# Fitting an antibody to a Labilithrix luteola helix bundle

The target is a four helix bundle protein from Labilithrix luteola, and the binder is an antibody Fv.

Target sequence: MLIKELAPIAEAIGRHDADLARQLRRAMSSVPLNVSEGAAQRGARRNSHYSIALGSAREALSALRTAAAWGYVPEPSADIIDRFDKVTATLYVIAQR

Starting binder: VH: EVQLQQSGPELVKPGASVKMSCKASGYTSDEDKVNWVKQSHGKSLEWIGRILLENLKIFYNQKFKGKATLTVDKSSRTAHMELRSLTSADSALYFCVRTLQTSRDLLEYWGQGTTVTVSS VL: DILLTQSPAILSVSPGERVSFSCRASQSVIDYLHWYQQRTNGSPRLVIKYASKLDSGIPSRFSGSGSGTDFTLSINSVESEDIADYYCQQNLAPPLTFGGGTKLEIK

The predicted pose of the binder on its target:
Amino acid sequence: MLIKELAPIAEAIGRHDADLARQLRRAMSSVPLNVSEGAAQRGARRNSHYSIALGSAREALSALRTAAAWGYVPEPSADIIDRFDKVTATLYVIAQR
Amino acid sequence: EVQLQQSGPELVKPGASVKMSCKASGYTSDEDKVNWVKQSHGKSLEWIGRILLENLKIFYNQKFKGKATLTVDKSSRTAHMELRSLTSADSALYFCVRTLQTSRDLLEYWGQGTTVTVSS
Amino acid sequence: DILLTQSPAILSVSPGERVSFSCRASQSVIDYLHWYQQRTNGSPRLVIKYASKLDSGIPSRFSGSGSGTDFTLSINSVESEDIADYYCQQNLAPPLTFGGGTKLEIK
């Protein structure tokens, strides 16, 4: 999903700041892993995993904006932001159950 | 709306240096970026680099490091590019290109270009 | 460096025909691909930004499509004012790079 689409940006960031690129990759990986774990759970454990996935999605977007502020990559495109908005909105609703 | 006026044509000898200017008028912001682009006789376009007006940080295309030097004089709203050790390969049309703060990373506003001709 | 390959080098069409310009990137640029028009003796002018977004003031006969590595600029009914060179350009990763251009001619 988003991981494949953002891999080129992570590579571009890594040419300037390996630590920030690692942070982005880790946050992006955490989203589907926690969604998968939450889908196998019930109750508070389910909601905890979806909340972690939500936080990871927000962290990933922040890493992209930070990289853009340093000038390593351009600002996230409108389509990329829209994809993050859809993911976080879905996770927010799911995590509230 | 921003407008960019570039300095006039340059006829120079091999081995010399040339410094061209790009003056902005109209709306500008300290968050704008100034890019330079070379257009060779075969019409190919090459990005030379950019200078960020906010912090004066410069990003060069590696191909042009040592060839081009980018500077800006904020008080006169004028960007400069110096090309050194000129050869016939440097004969080209050189554009300054402003990326407005609101346009974020687009090569949106182009000057008219400065022609550099290197001949003996 | 991300290489952009434009084809063909020249498009020759009759007025009113649909024309399409191709740009291929050596690696994914996502939607960070932009199209420029340059008329004879003119400066490049932005036409399409972010693969598919029409820039302000550009006629609606222009459109763009694609993502990743394969991109297309189209003019659905070519007019004489569209005679120009067309370039794709990526700004995902420095150095910013341009395609080699496609010249549009009208028969």

All structures and outcomes here come from computational prediction and have not been tested experimentally. Numbering runs sequentially along each chain. Binder residues are marked VH or VL, and unmarked residues belong to the target.

The site combines a helical stretch from Glu5 to His16, a loop from Gly71 to Ser77, and the helices flanking that loop. At the start, VL Ile30 and VL Leu92 rest against the first helix, while VL Tyr32, VH Phe59, VH Arg104 and VH Asp105 meet the loop. Each variant is compared with its parent sequence, the best design up to that point.

## VL Y32L and VL N91S

Would you expect VL Y32L with VL N91S to help this binder engage the target?

Result: No, the pair is predicted to hinder engagement severely.

VL Tyr32, in CDR-L1, lies against Pro74, Ser77 and Ile80 and hydrogen bonds to the backbone of Glu75 and Ser77. VL Asn91, in CDR-L3, only grazes Pro74. The variant cannot be placed reliably. Leucine lacks tyrosine's ring and hydroxyl, a plausible cause, though either mutation could contribute.

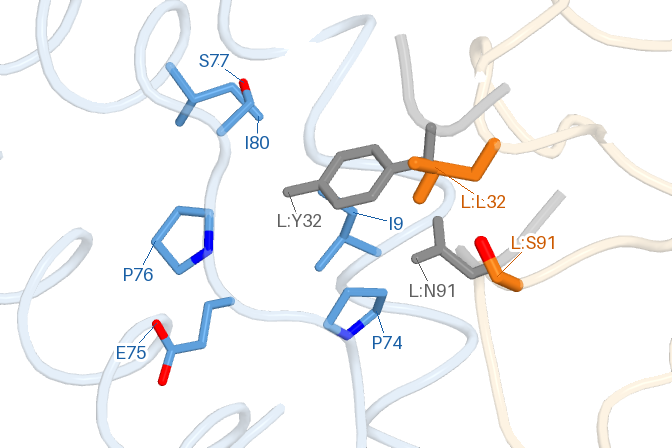
VL Y32L and VL N91S near Pro74, Glu75, Ser77 and Ile80, with old side chains gray, new ones orange and target residues blue. Only one of the repeated predictions is pictured each time, with dashes for its possible hydrogen bonds; the description keeps to bonds found in a majority of the models.

## VL Y32F

Is the VL Y32F variant a gain or a loss for binding, in your view?

Result: Seemingly a large loss in predicted binding.

Phenylalanine keeps the ring and removes only the hydroxyl, yet no dependable complex emerges. This suggests that the hydroxyl's bonds to the target's loop backbone help fix the binder in place.

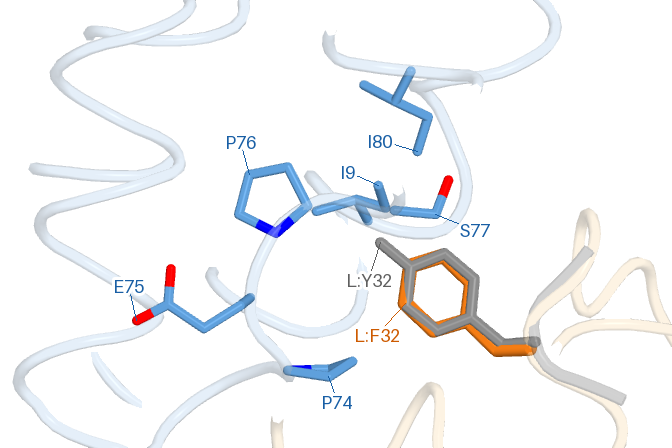
VL Y32F beside Pro74, Glu75, Ser77 and Ile80.

## VL S28L

Does VL S28L cost us anything in binding to the target?

Result: Yes, much of the predicted binding is lost.

VL Ser28, in CDR-L1, just brushes Pro8, and with leucine the binder's position becomes uncertain. So faint a contact does not explain so large a drop.

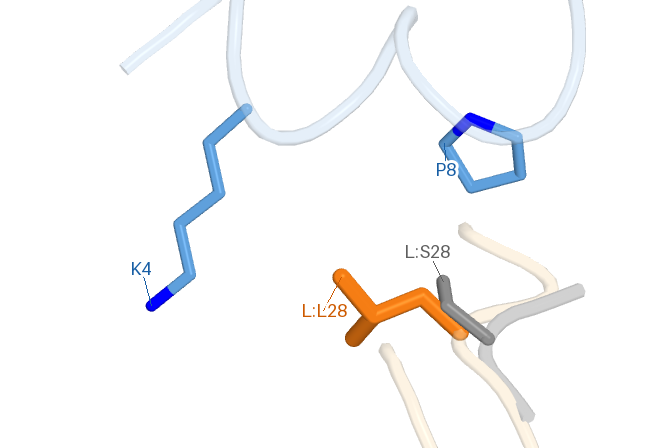
VL S28L with Lys4 and Pro8.

## VH F59R and VL N91L

Would you expect VH F59R with VL N91L to help engagement?

Result: No, the prediction is that they hinder it.

VH Phe59, in CDR-H2, covers Gly71, where the absence of a side chain lets a flat ring approach the backbone. Flexible, charged arginine may suit that spot less well. However, leucine also replaces VL Asn91 beside Pro74, and no trustworthy arrangement is available to separate the effects.

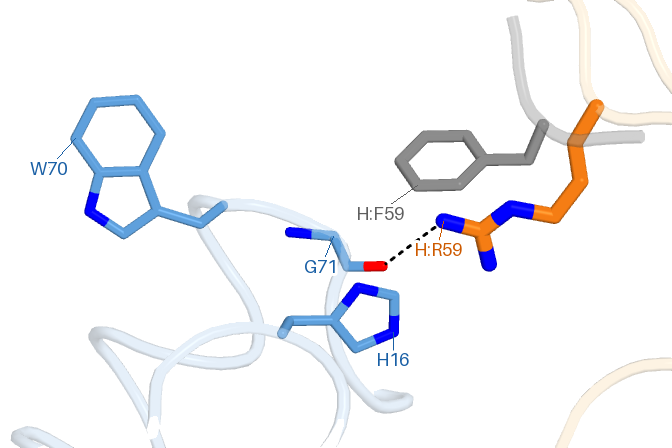
VH F59R near His16, Trp70 and Gly71.

## VL S28V

Would you call the VL S28V variant a gain or a loss?

Result: Seemingly a loss in modelled binding.

Valine does less harm than leucine, but again the binder finds no settled placement. A small polar residue may suit this position at the rim, near Pro8, better than a hydrophobic one.

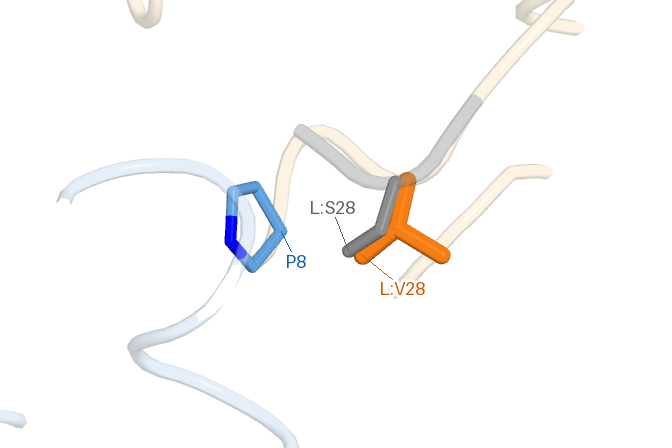
VL S28V next to Pro8.

## VL I30L and VL A51V

Does combining VL I30L with VL A51V cost us any binding?

Result: Yes, binding is predicted to weaken.

VL Ile30, in CDR-L1, makes a hydrophobic contact with Ile9, while VL Ala51, in CDR-L2, has no regular partner on the target. The variant's binding geometry is unresolved. Leucine's different branching could spoil the fit, or valine could crowd the binder's own loops.

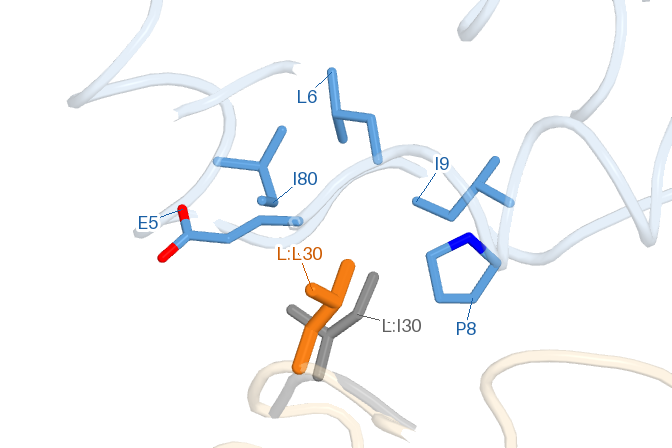
VL I30L among Leu6, Pro8, Ile9 and Ile80.

## VL I30H and VL A93W

Would you expect VL I30H with VL A93W to help the binder engage?

Result: No, they are expected to hinder it greatly.

Histidine puts a polar ring where VL Ile30 meets hydrophobic Ile9. Tryptophan adds considerable bulk in CDR-L3, where VL Ala93 lightly touches Ala12 and Arg15. Either could disturb the fit along this helix, and the variant yields no credible pose to tell us which.

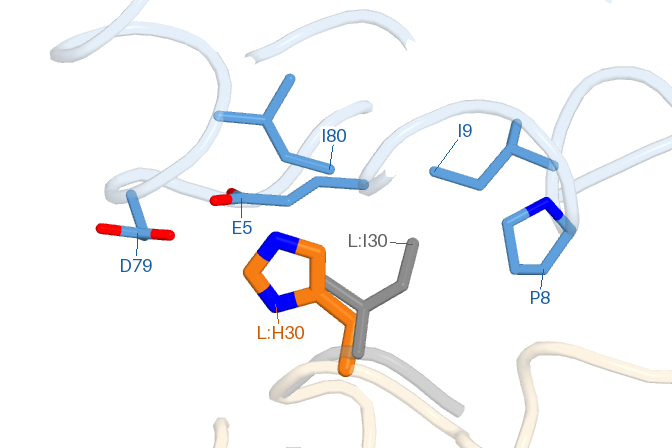
VL I30H near Pro8, Ile9 and Ile80.

## VL N91M and VL A93D

In your view, is VL N91M with VL A93D a gain or a loss?

Result: Seemingly a gain in predicted binding.

VL Met91 settles against Pro74, which asparagine only skimmed. VL Asp93 sits against Ala12 and forms a salt bridge with Arg15, something alanine cannot do. Both changes make chemical sense, a nonpolar chain beside proline and an acid beside arginine, so neither gets sole credit. Both enter the parent sequence.

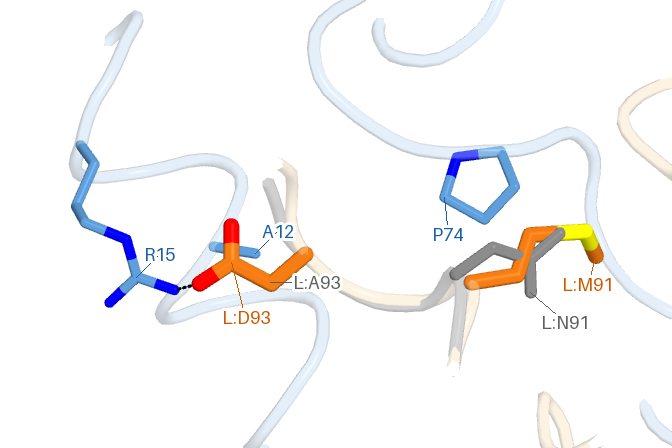
VL A93D and VL N91M with Ala12, Arg15 and Pro74.

## VL D31L and VL K53Y

Do VL D31L and VL K53Y together cost us anything?

Result: Yes, computed binding falls sharply.

VL Asp31, in CDR-L1, hydrogen bonds to Ser77 despite lying near the similarly charged Asp79. VL Lys53, in CDR-L2, pairs with Asp79 in the starting design but has no stable contact in this parent. Leucine cannot make the hydrogen bond and tyrosine removes a positive charge. Either may matter, and the variant has no convincing docked position.

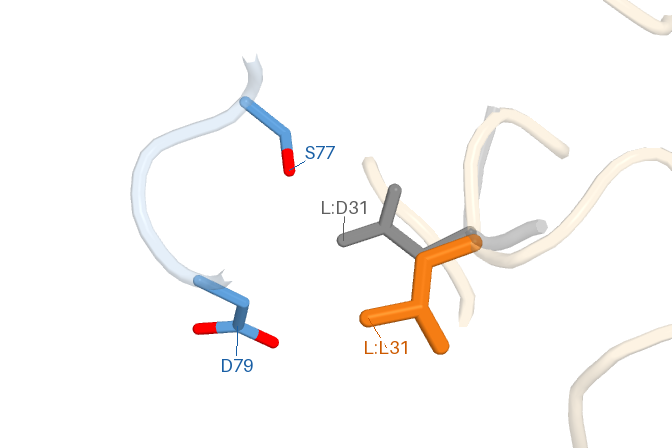
VL D31L, overlaid on the earlier design's pose, with Ser77 and Asp79.

## VL P94L

Would you expect VL P94L to help this binder engage the target?

Result: Yes, by prediction it should help.

VL Pro94, in CDR-L3, has a glancing contact with Tyr72, and leucine has an equally light one with Gly71. These contacts do not account for the gain, though removing proline may let the binder's loop relax. The mutation joins the parent sequence, in which VL Lys53 again pairs with Asp79.

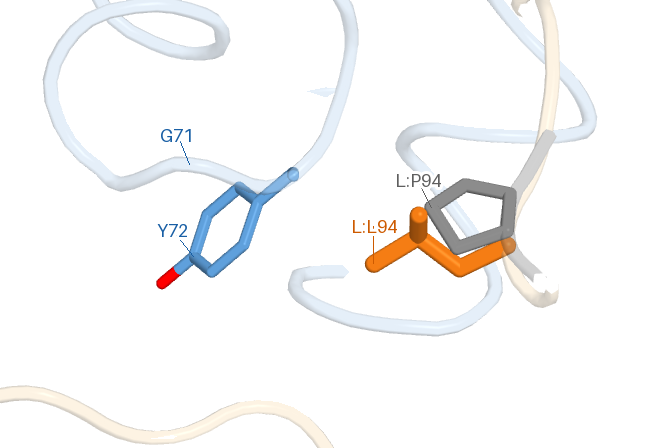
VL P94L near Gly71 and Tyr72.

## VL D31N

Would you judge the VL D31N variant a gain or a loss?

Result: Seemingly a loss in computed binding.

Asparagine removes the charge repulsion and hydrogen bonds to Asp79. However, the bond to Ser77 disappears, as does the salt bridge between VL Lys53 and Asp79. Those interactions appear to be worth more than relief from the repulsion.

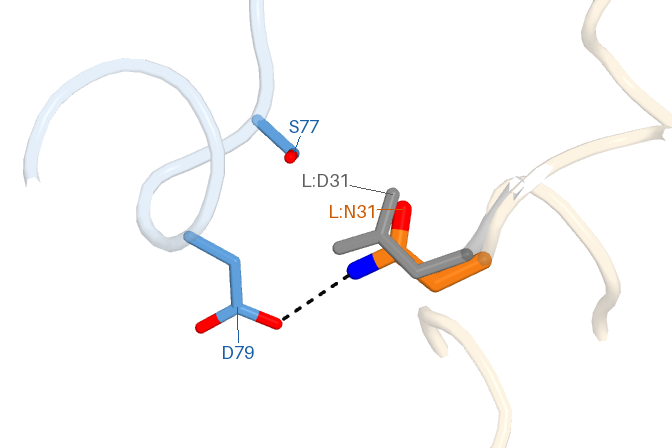
VL D31N beside Ser77 and Asp79.

## VL D31K and VL M91F

Does VL D31K with VL M91F cost us anything in binding?

Result: Yes, some predicted binding is lost.

Lysine could in principle pair with Asp79, but VL Lys31 finds no lasting partner. The Ser77 hydrogen bond and the VL Lys53 salt bridge both go. VL Phe91 keeps methionine's contact with Pro74, and VL Tyr32 now also reaches Ile9. The pattern resembles VL D31N, although the phenylalanine may contribute.

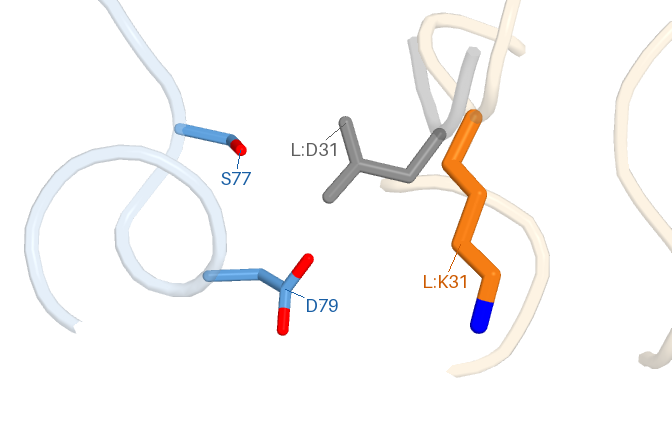
VL D31K with Ser77 and Asp79.

## VH F59Y and VL D93K

Would you expect VH F59Y with VL D93K to help engagement?

Result: No, the modelling says they should hinder it.

VH Tyr59 trades the ring contact with Gly71 for a hydrogen bond to the Trp70 backbone. VL Lys93 stays against Ala12 but forms its salt bridge with Glu11 instead of Arg15, and VL Lys53 lets go of Asp79. The new polar interactions apparently fail to repay what is given up.

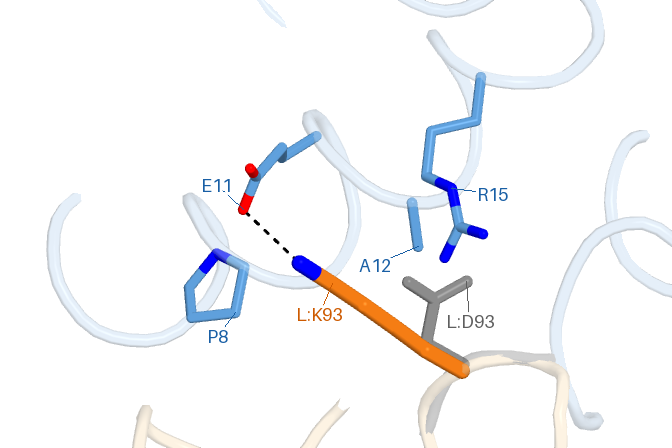
VL D93K among Pro8, Glu11, Ala12 and Arg15.

## VH T102S

Is the VH T102S variant a gain or a loss, as you see it?

Result: Seemingly neither; the prediction is about a wash.

Neither threonine nor serine at this CDR-H3 position stays in touch with the target, so losing a methyl group plausibly matters little. The parent sequence keeps threonine.

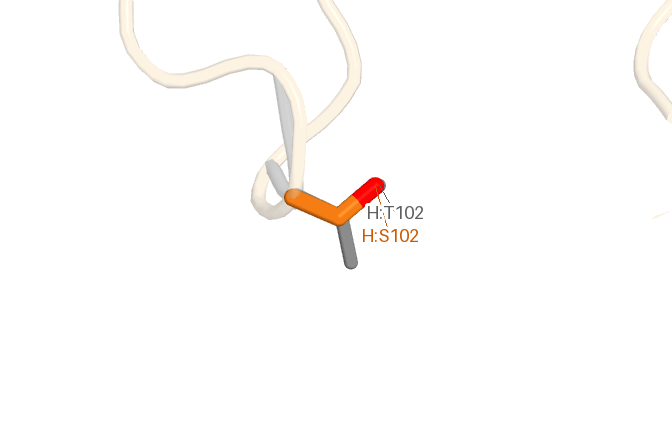
VH T102S, with no target residue close enough to draw.

## VH T99I and VH L107K

Does VH T99I with VH L107K cost us any binding?

Result: No, the variant is predicted to gain binding.

Neither CDR-H3 position holds a contact with the target, before or after, but the interface around them shifts. VH Arg50 gains a hydrogen bond to the Gly71 backbone, VH Gln101 meets Glu75, and VH Arg104 lies against Ala78. Meanwhile, VH Asp105 releases Pro74 and the Glu75 backbone, and VL Met91 loses its close fit with Pro74.

The pair probably works indirectly by reshaping CDR-H3. Both mutations enter the parent sequence, in which VH Arg104 forms a salt bridge with Asp82.

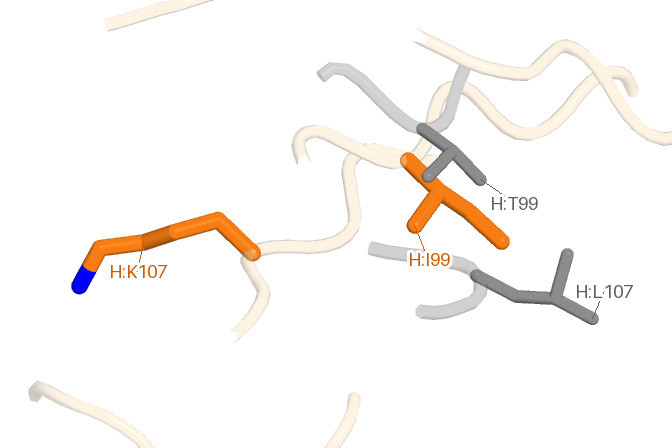
VH T99I and VH L107K, with no target residue near enough to show.

## VL Y32I and VL D93Q

Would you expect VL Y32I with VL D93Q to help the binder engage?

Result: No, they should reduce predicted engagement.

VL Ile32 retains only Pro74 of tyrosine's partners and makes no backbone hydrogen bonds. Neutral VL Gln93 still touches Ala12 and Arg15 but cannot form the salt bridge.

Elsewhere, VL Asp1 pairs with Arg15, VH Ser103 bonds backbone to backbone with Ala78, and VH Gln101 moves from Glu75 to Pro74. The links from VH Arg50 to Gly71 and from VH Arg104 to Asp82 break. This rearrangement seems not to compensate for the lost polar anchors.

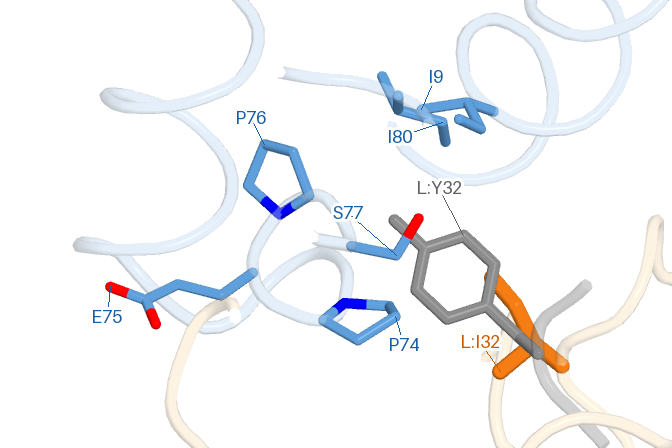
VL Y32I near Pro74, Glu75, Ser77 and Ile80.

## VL S28Y and VL D93M

Would you count VL S28Y with VL D93M as a gain or a loss?

Result: Seemingly a loss in predicted binding.

VL Tyr28 hydrogen bonds to Glu5 and leans on Pro8, so a large residue can fit here. VL Met93 keeps the contacts with Ala12 and Arg15 but gives up the salt bridge. That may outweigh the additions, although neither mutation is tested alone.

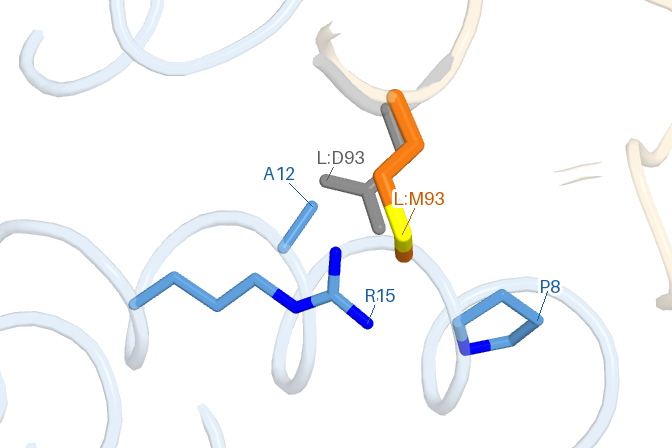
VL D93M with Pro8, Ala12 and Arg15.

## What this target wants from a binder

The best design carries VH T99I, VH L107K, VL N91M, VL A93D and VL P94L. It is predicted to bind far better than the starting design, with a confidently modelled interface.

Final binder: VH: EVQLQQSGPELVKPGASVKMSCKASGYTSDEDKVNWVKQSHGKSLEWIGRILLENLKIFYNQKFKGKATLTVDKSSRTAHMELRSLTSADSALYFCVRILQTSRDLKEYWGQGTTVTVSS VL: DILLTQSPAILSVSPGERVSFSCRASQSVIDYLHWYQQRTNGSPRLVIKYASKLDSGIPSRFSGSGSGTDFTLSINSVESEDIADYYCQQMLDLPLTFGGGTKLEIK

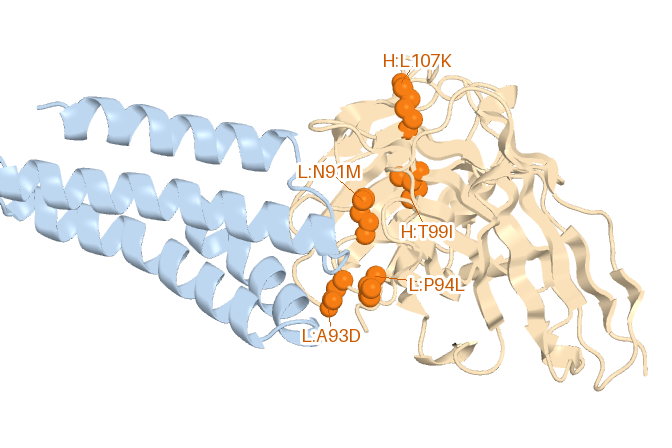
The final complex, with the target pale blue, the binder pale orange and side chains that differ from the start as orange spheres.

At the target's loop, the predictions most clearly favor VL Tyr32, with a ring for Pro74, Ser77 and Ile80 and a hydroxyl for the backbone. They also favor VL Asp31 bonded to Ser77, even with Asp79 nearby. VL Tyr50 adds contact with Ser77.

Along the first helix, they favor hydrophobic VL Ile30 and VL Leu92 over Pro8 and Ile9, and an acid at VL position 93 facing Arg15. Every replacement of that aspartate fares worse, though always alongside another mutation.

In the heavy chain, the favored design sets the ring of VH Phe59 against His16 and Gly71, with VH Arg50 bonding to the Gly71 backbone. VH Gln101 meets Glu75, and positively charged VH Arg104 pairs with Asp82. Residues with little or no target contact, such as VL Leu94 and the VH Ile99 and VH Lys107 pair, appear to help indirectly.

The predictions argue against removing the VL Tyr32 hydroxyl, replacing VL Asp31 merely to relieve repulsion, or putting leucine or valine at VL position 28. They also disfavor adding new contacts at the expense of established hydrogen bonds and the salt bridge to Arg15.